# Mutations in a minibinder against a WYL domain-containing protein

The target was an archaeal WYL domain-containing protein.

Target sequence: MTFLTVGFKVWTTLNMSEIICKAIREQKVLEFTYDGHHRKVEPYCHGQSKKGKESLRGYQIAGGSNSRRVPFWRLFTVAKMGNLTLTDETFNGNRPHYNPNDKDLSPIHCNI

Starting binder sequence: LMKKIIKIIEENGGNVLEAAREIKKMQKELEESDKEFIKLFKKLIKYLDEEDSEKVDATLLKIKDFLERKIKESQ

Co-folded model of the target and the binder:
Amino acid sequence: MTFLTVGFKVWTTLNMSEIICKAIREQKVLEFTYDGHHRKVEPYCHGQSKKGKESLRGYQIAGGSNSRRVPFWRLFTVAKMGNLTLTDETFNGNRPHYNPNDKDLSPIHCNI
Amino acid sequence: LMKKIIKIIEENGGNVLEAAREIKKMQKELEESDKEFIKLFKKLIKYLDEEDSEKVDATLLKIKDFLERKIKESQ
């Protein structure tokens, strides 16, 4: 087993919630696959949904969606994300209609 | 009724689960509606229960299109 293989294993053990909160704190764009579409998302609020699902409120800026409405606000279930990647692209955190008291998320783990 | 639902869909500001909850509350008034609308309404409730915001949004748009067609046909 090489150092590169050990590095990949350490990376794959990273908590997705930690990646999401890092992106929210640093105001950096996330990329991931979701329902068969590649997504480029400005993450705003991470917490548990009313059904207890780990979730992300984000503003999708690029990629596809089942409604075809992009850019638009989305509520993502974290368990359905694939290939979650923290990018170096920053965002201002000022998208209109953001509600920091998100009625769909309780508790909130991190938010803008 | 139909214009009220269209307004809810148009003015949700991206909070589609909340818009769907508002429409769900109108279930009794909708019981005598067109069979096609009832099918869309049932899908809306299913996707709301699943917390699938994208499918909720897609279904809301289909409901809006259906209602706009019905209003135009009544003129």
């Amino acid at each position: 087993m090489t150092f590169l293989t050990v590095g990949f294993k350490v990376w794959t053990t990273l908590n997705m919630s930690e990646i999401i909160c890092k992106a929210i704190r640093e105001q950096k764009v996330l990329e991931f696959t979701y329902d068969g579409h590649h997504r480029k998302v400005e993450p705003y609020c991470h917490g548990q949904s009313k059904k207890g699902k780990e979730s992300l409120r984000g503003y999708q800026i690029a990629g596809g969606s089942n409604s075809r409405r992009v850019p638009f606000w989305r509520l993502f279930t974290v368990a359905k994300m694939g290939n979650l990647t923290l990018t170096d692209e920053t965002f201002n955190g000022n998208r209109p209609h953001y509600n920091p008291n998100d009625k769909d998320l309780s508790p909130i783990h991190c938010n803008i | 009724l139909m214009k009220k639902i269209i307004k809810i869909i148009e003015e949700n500001g991206g909070n589609v689960l909340e818009a769907a909850r508002e429409i769900k509350k109108m279930q009794k008034e909708l019981e005598e509606s067109d069979k096609e609308f009832i099918k869309l309404f049932k899908k809306l409730i299913k996707y709301l229960d699943e917390e699938d915001s994208e499918k909720v949004d897609a279904t809301l748009l289909k409901i809006k299109d259906f209602l706009e067609r019905k209003i135009k046909e009544s003129q």

All structures and binding effects described here were predicted by computation, not measured in experiments.

## Proline in place of Gly13, leucine in place of Phe41

Predicted affinity stayed about level with Pro13 in a binder loop and Leu41 in helix 3. Neither this variant nor the starting design could be placed reliably on the target, and the starting design remained the running best.

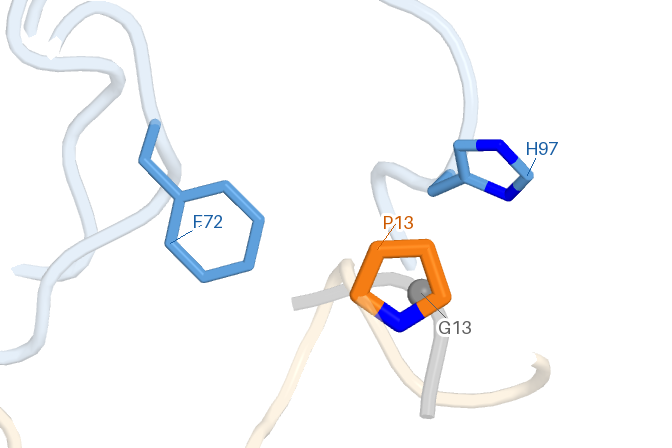
Proline in place of Gly13, with the old residue gray, the new one orange, and target Phe72 and His97 blue. The close-ups each come from a single predicted structure, whose polar contacts are dashed; the text follows the consensus of the predictions, so the two can differ.

## Serine in place of Asp34, aspartate in place of Glu54

Compared with the running best, the binder carrying Ser34 and Asp54 showed a loss of predicted affinity. The mutations removed a loop charge and shortened an acidic side chain in helix 4, but no dependable binding geometry emerged to explain the loss.

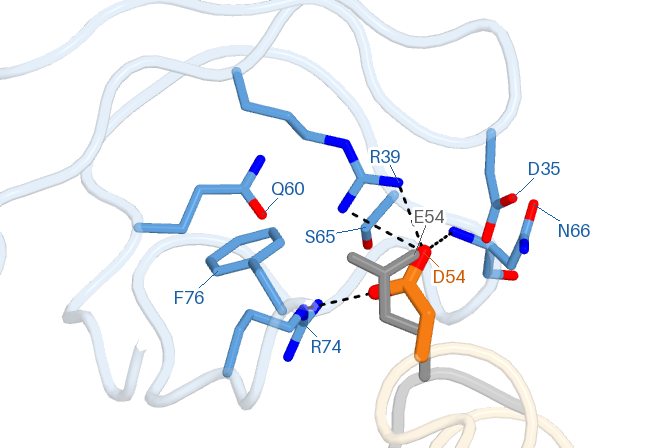
Aspartate in place of Glu54, with target Arg39, Ser65 and Arg74.

## Aspartate in place of Glu54 alone

The model indicated that Asp54 alone left binding essentially unchanged, with the binder's placement still uncertain. The preceding loss therefore probably involved Ser34, alone or in combination.

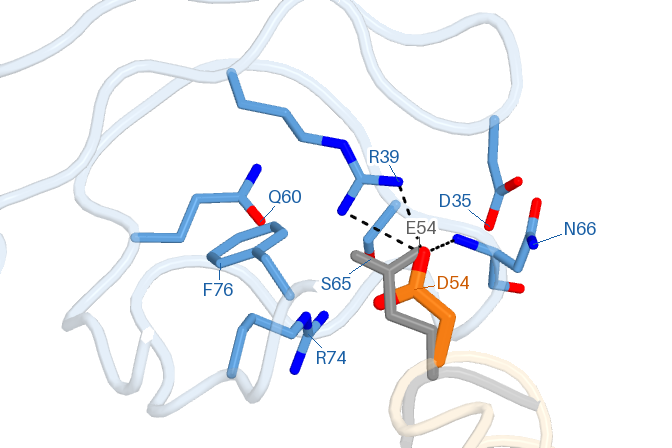
Aspartate in place of Glu54, with target Asp35, Arg39 and Asn66.

## Glutamine in place of Glu51, tyrosine in place of Asp52

The predicted consequence of Gln51 and Tyr52 was weakened binding. A binder loop lost adjacent negative charges, although their role could not be judged without a credible complex.

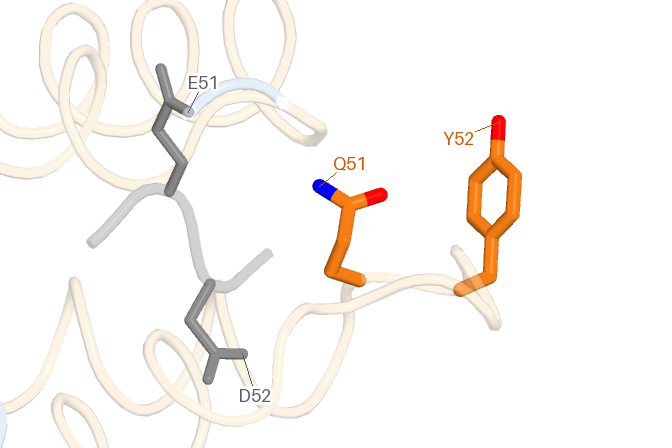
Glutamine in place of Glu51 and tyrosine in place of Asp52, with the old binder laid onto the new pose and no target residue nearby.

## Glutamine in place of both Gly13 and Val16

All told, the variant with Gln13 and Val16 turned to glutamine was expected to bind much like the running best. Polar amides in the binder's loop and helix 2 left its docking unresolved.

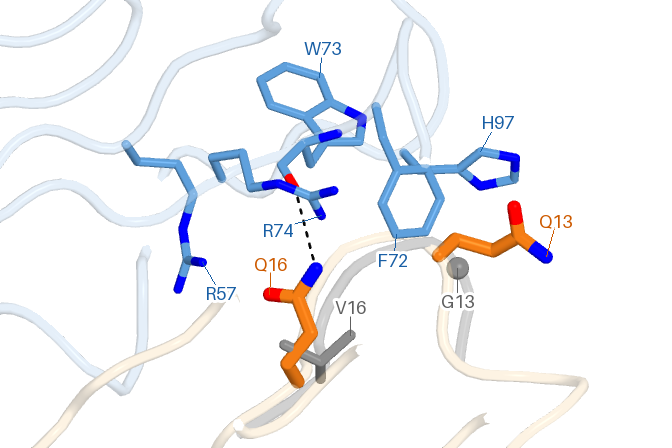
Glutamine in place of Gly13 and Val16, with target Arg57, Phe72 and His97.

## Tryptophan in place of Asp52, valine in place of Ser53

Introducing Trp52 and Val53 yielded a looser binder in the prediction. Hydrophobic side chains replaced small polar ones where binder helix 4 began, but no trustworthy contacts accounted for the decline.

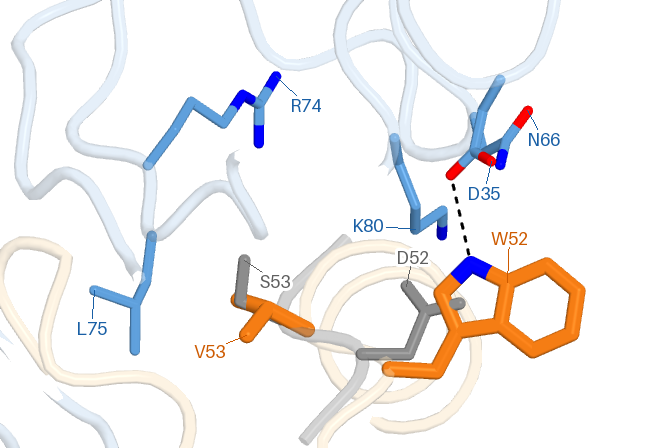
Tryptophan in place of Asp52 and valine in place of Ser53, with target Asp35, Arg74 and Leu75.

## Aspartate in place of Arg21, serine in place of Ala58

Predicted affinity went down with Asp21 and Ser58. These reversed a charge in binder helix 2 and added a hydroxyl to helix 4; the complex was too uncertain to implicate either.

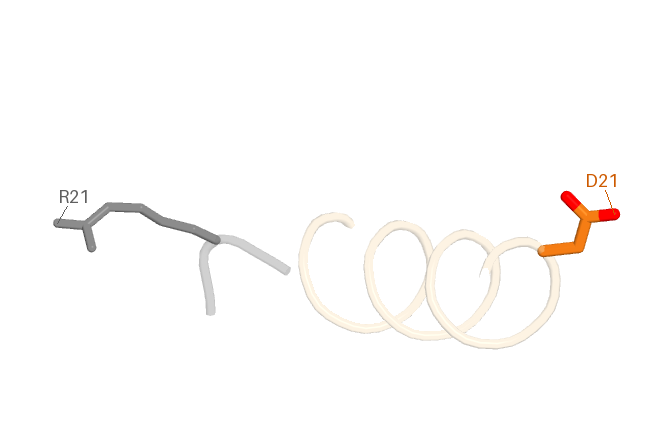
Aspartate in place of Arg21, with the old binder laid onto the new pose and no target residue nearby.

## Serine in place of Gly13, tyrosine in place of Glu54

Relative to the running best, the binder carrying Ser13 and Tyr54 lost modelled affinity. Aspartate had been tolerated at position 54, so losing the acid may have mattered, though Ser13 was not tested separately and the docking remained ambiguous.

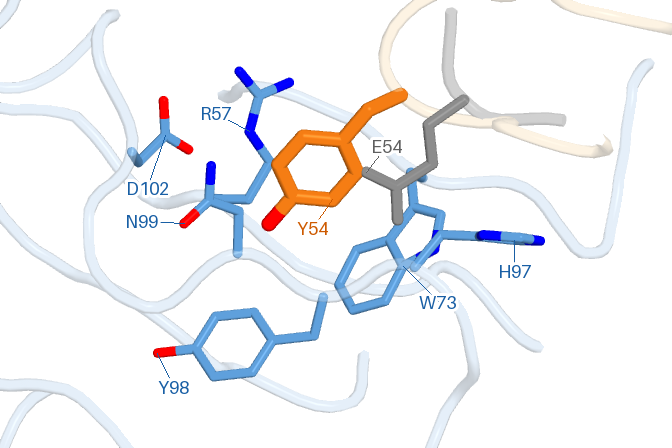
Tyrosine in place of Glu54 near target Arg57, Trp73 and His97, with the old binder laid onto the new pose.

## Glutamate in place of Asn15, alanine in place of Leu17

According to the model, Glu15 and Ala17 weakened binding. The binder gained a charge and lost hydrophobic bulk around the start of helix 2, with no settled orientation to show which mattered.

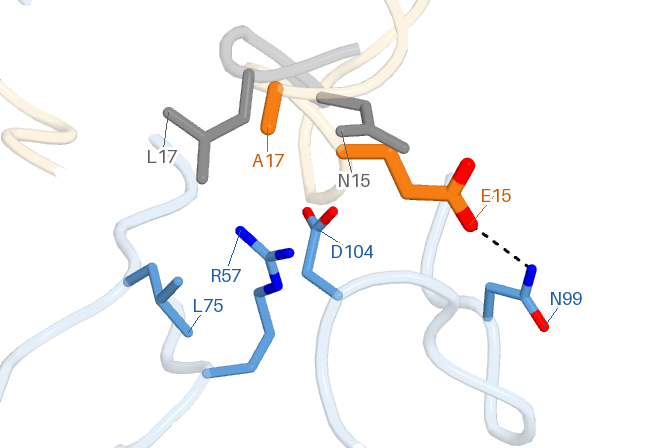
Glutamate in place of Asn15 and alanine in place of Leu17, with target Arg57 and Asp104.

## Lysine in place of Asp52, tyrosine in place of Leu61

The computed result of Lys52 and Tyr61 was weaker binding. A binder loop charge was reversed and helix 4 gained an aromatic ring, but the structural cause stayed unclear.

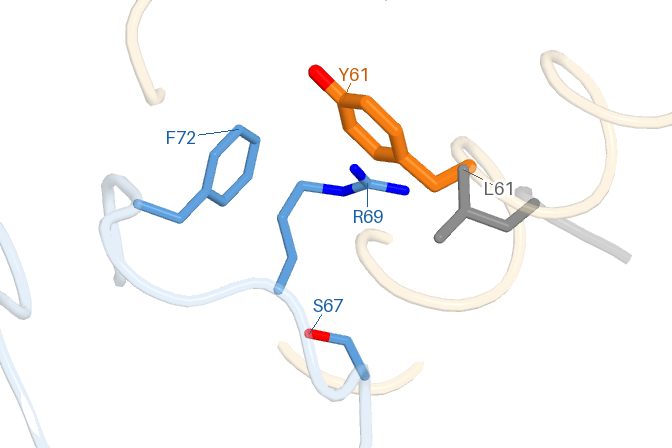
Tyrosine in place of Leu61, with target Ser67, Arg69 and Phe72.

## Lysine in place of Ala58

Overall, the Lys58 variant was predicted to bind about as well as the running best. The longer side chain reached from binder helix 4 to target Ser67 without evident benefit, so the starting design was retained.

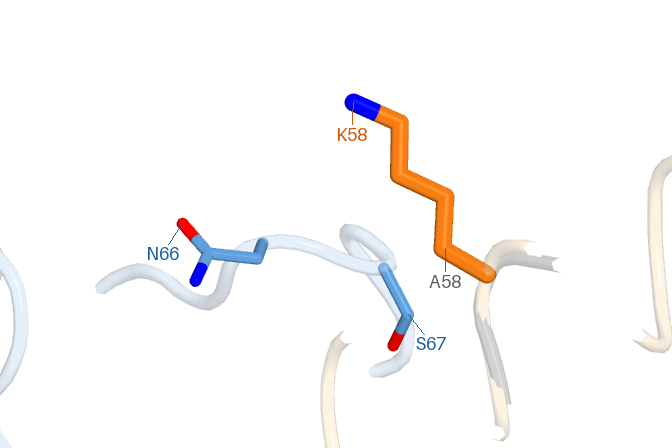
Lysine in place of Ala58, with target Asn66 and Ser67.

## Proline in place of Gly13, isoleucine in place of Glu32

Placing Pro13 and Ile32 in the binder's loops yielded far tighter predicted binding, and this variant became the running best. The complex was now well defined: Pro13 rested against target Phe72 and His97, while Ile32 made no lasting target contact.

Proline stiffens loops and packs well against aromatic rings, which plausibly helped. However, it had brought no gain alongside Leu41, so neither mutation could be credited alone.

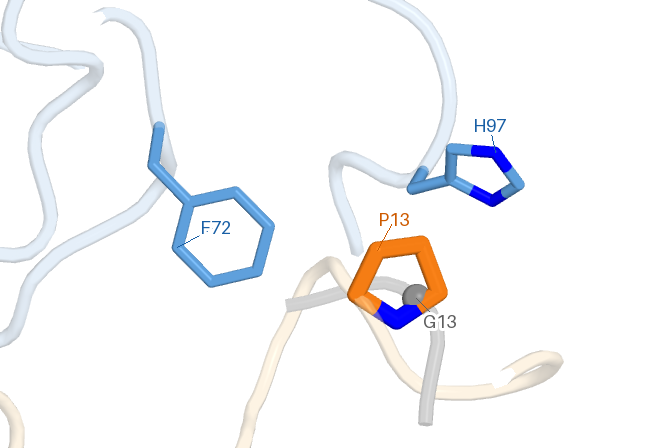
Proline in place of Gly13, with target Phe72 and His97.

## Lysine in place of Leu17, leucine in place of Asp57

Predicted affinity fell sharply with Lys17 and Leu57, and the binder no longer docked convincingly. Previously, binder Leu17 had lain against target Asp104, and binder Asp57 had formed salt bridges with target Arg69 and Arg74. Leucine cannot balance those arginines, a likely cause of the loss, although Lys17 may have contributed.

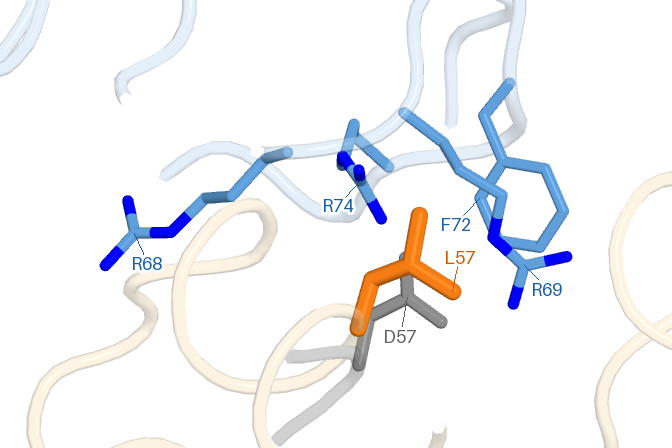
Leucine in place of Asp57 near target Arg69, Phe72 and Arg74, with the variant laid onto the earlier design's pose.

## Aspartate in place of Glu54, alongside Pro13 and Ile32

Compared with the running best, the binder carrying Asp54 gained predicted affinity and was carried forward. Glu54 had formed a salt bridge with target Arg39 and packed against target Arg74. Aspartate formed salt bridges with both, and hydrogen-bonded to target Ser65 and the backbone of Asn66, though it remained near the like charge of target Asp35.

The shorter side chain apparently positioned its carboxylate better. Its neutral effect in the starting design suggested that this benefit required an established interface.

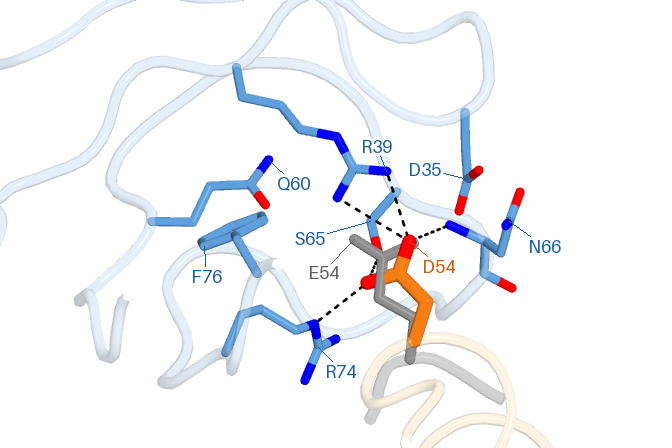
Aspartate in place of Glu54, with target Asp35, Arg39, Ser65, Asn66 and Arg74.

## Lysine in place of Glu22, asparagine in place of Ser33

The model indicated that Lys22 and Asn33 strengthened binding, and both joined the running best. Neither binder position, in helix 2 and a loop respectively, touched the target consistently before or after, so contacts did not explain the gain.

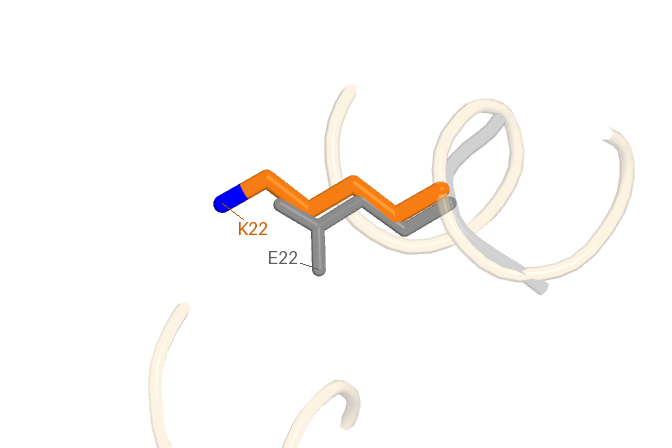
Lysine in place of Glu22, with no target residue close enough to draw.

## Histidine in place of Asn15, phenylalanine in place of Ser53

The predicted consequence of His15 and Phe53 was greatly weakened binding, and neither was kept. Binder Asn15 had hydrogen-bonded to target Arg57 and Asp104; histidine bonded instead to the backbone of target His97. Binder Ser53 had packed against target Arg74 and Leu75 and hydrogen-bonded to the Leu75 backbone; phenylalanine retained only the Leu75 packing.

Some contacts appeared elsewhere, but binder Pro13 lost target Phe72, and binder Glu51 and Asp54 lost hydrogen bonds to the target's Lys50 backbone and Ser65, respectively. The larger rings may have displaced the binder.

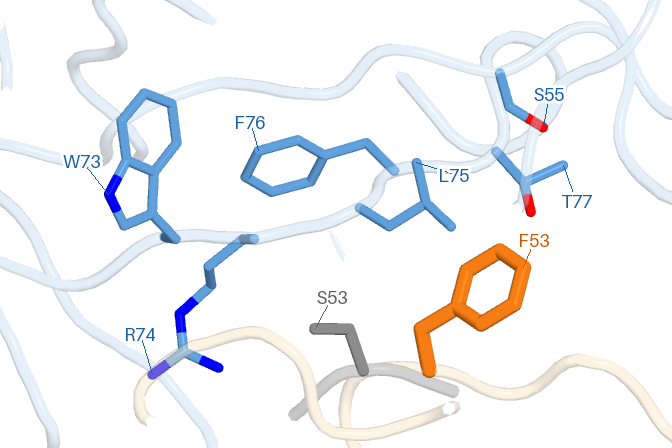
Phenylalanine in place of Ser53, with target Trp73, Arg74 and Leu75.

## The final design and what the predictions favored

The best design carried proline in place of Gly13, lysine in place of Glu22, isoleucine in place of Glu32, asparagine in place of Ser33 and aspartate in place of Glu54. It was predicted to bind far better than the start, through a confidently modelled interface.

Final binder sequence: LMKKIIKIIEENPGNVLEAARKIKKMQKELEINDKEFIKLFKKLIKYLDEEDSDKVDATLLKIKDFLERKIKESQ

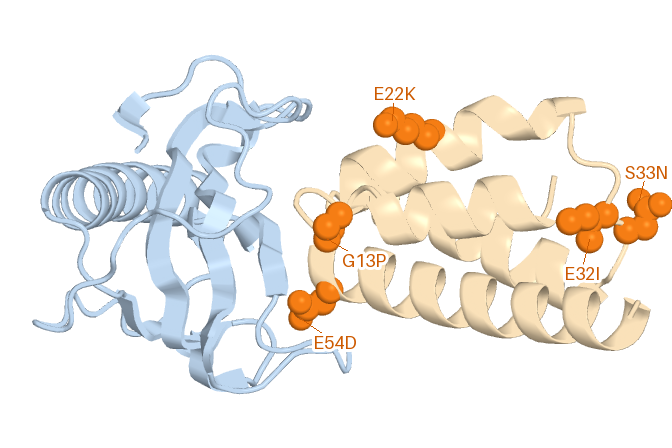
The final complex, with the target pale blue, the binder pale orange and the mutated side chains as orange spheres.

The predictions favored acidic binder residues facing the target's basic side chains: a short Asp54 at Arg39 and Arg74, Asp57 at Arg69 and Arg74, Asp49 at Lys51, and Glu18 at Lys103. Conversely, binder Arg21 paired with target Asp104. The binder's compact polar Asn15 and Ser53, together with Glu51, supplied hydrogen bonds. Nonpolar packing came from binder Pro13 and Val16 at target Phe72, Leu17 at target Asp104, and Leu61 at target Arg68 and Arg69.

The predictions disfavored variants that removed the binder's acids at positions 51, 52, 54 or 57, enlarged Asn15 or Ser53, or replaced Leu17 or Arg21. All of these were paired mutations, so their individual costs remained uncertain.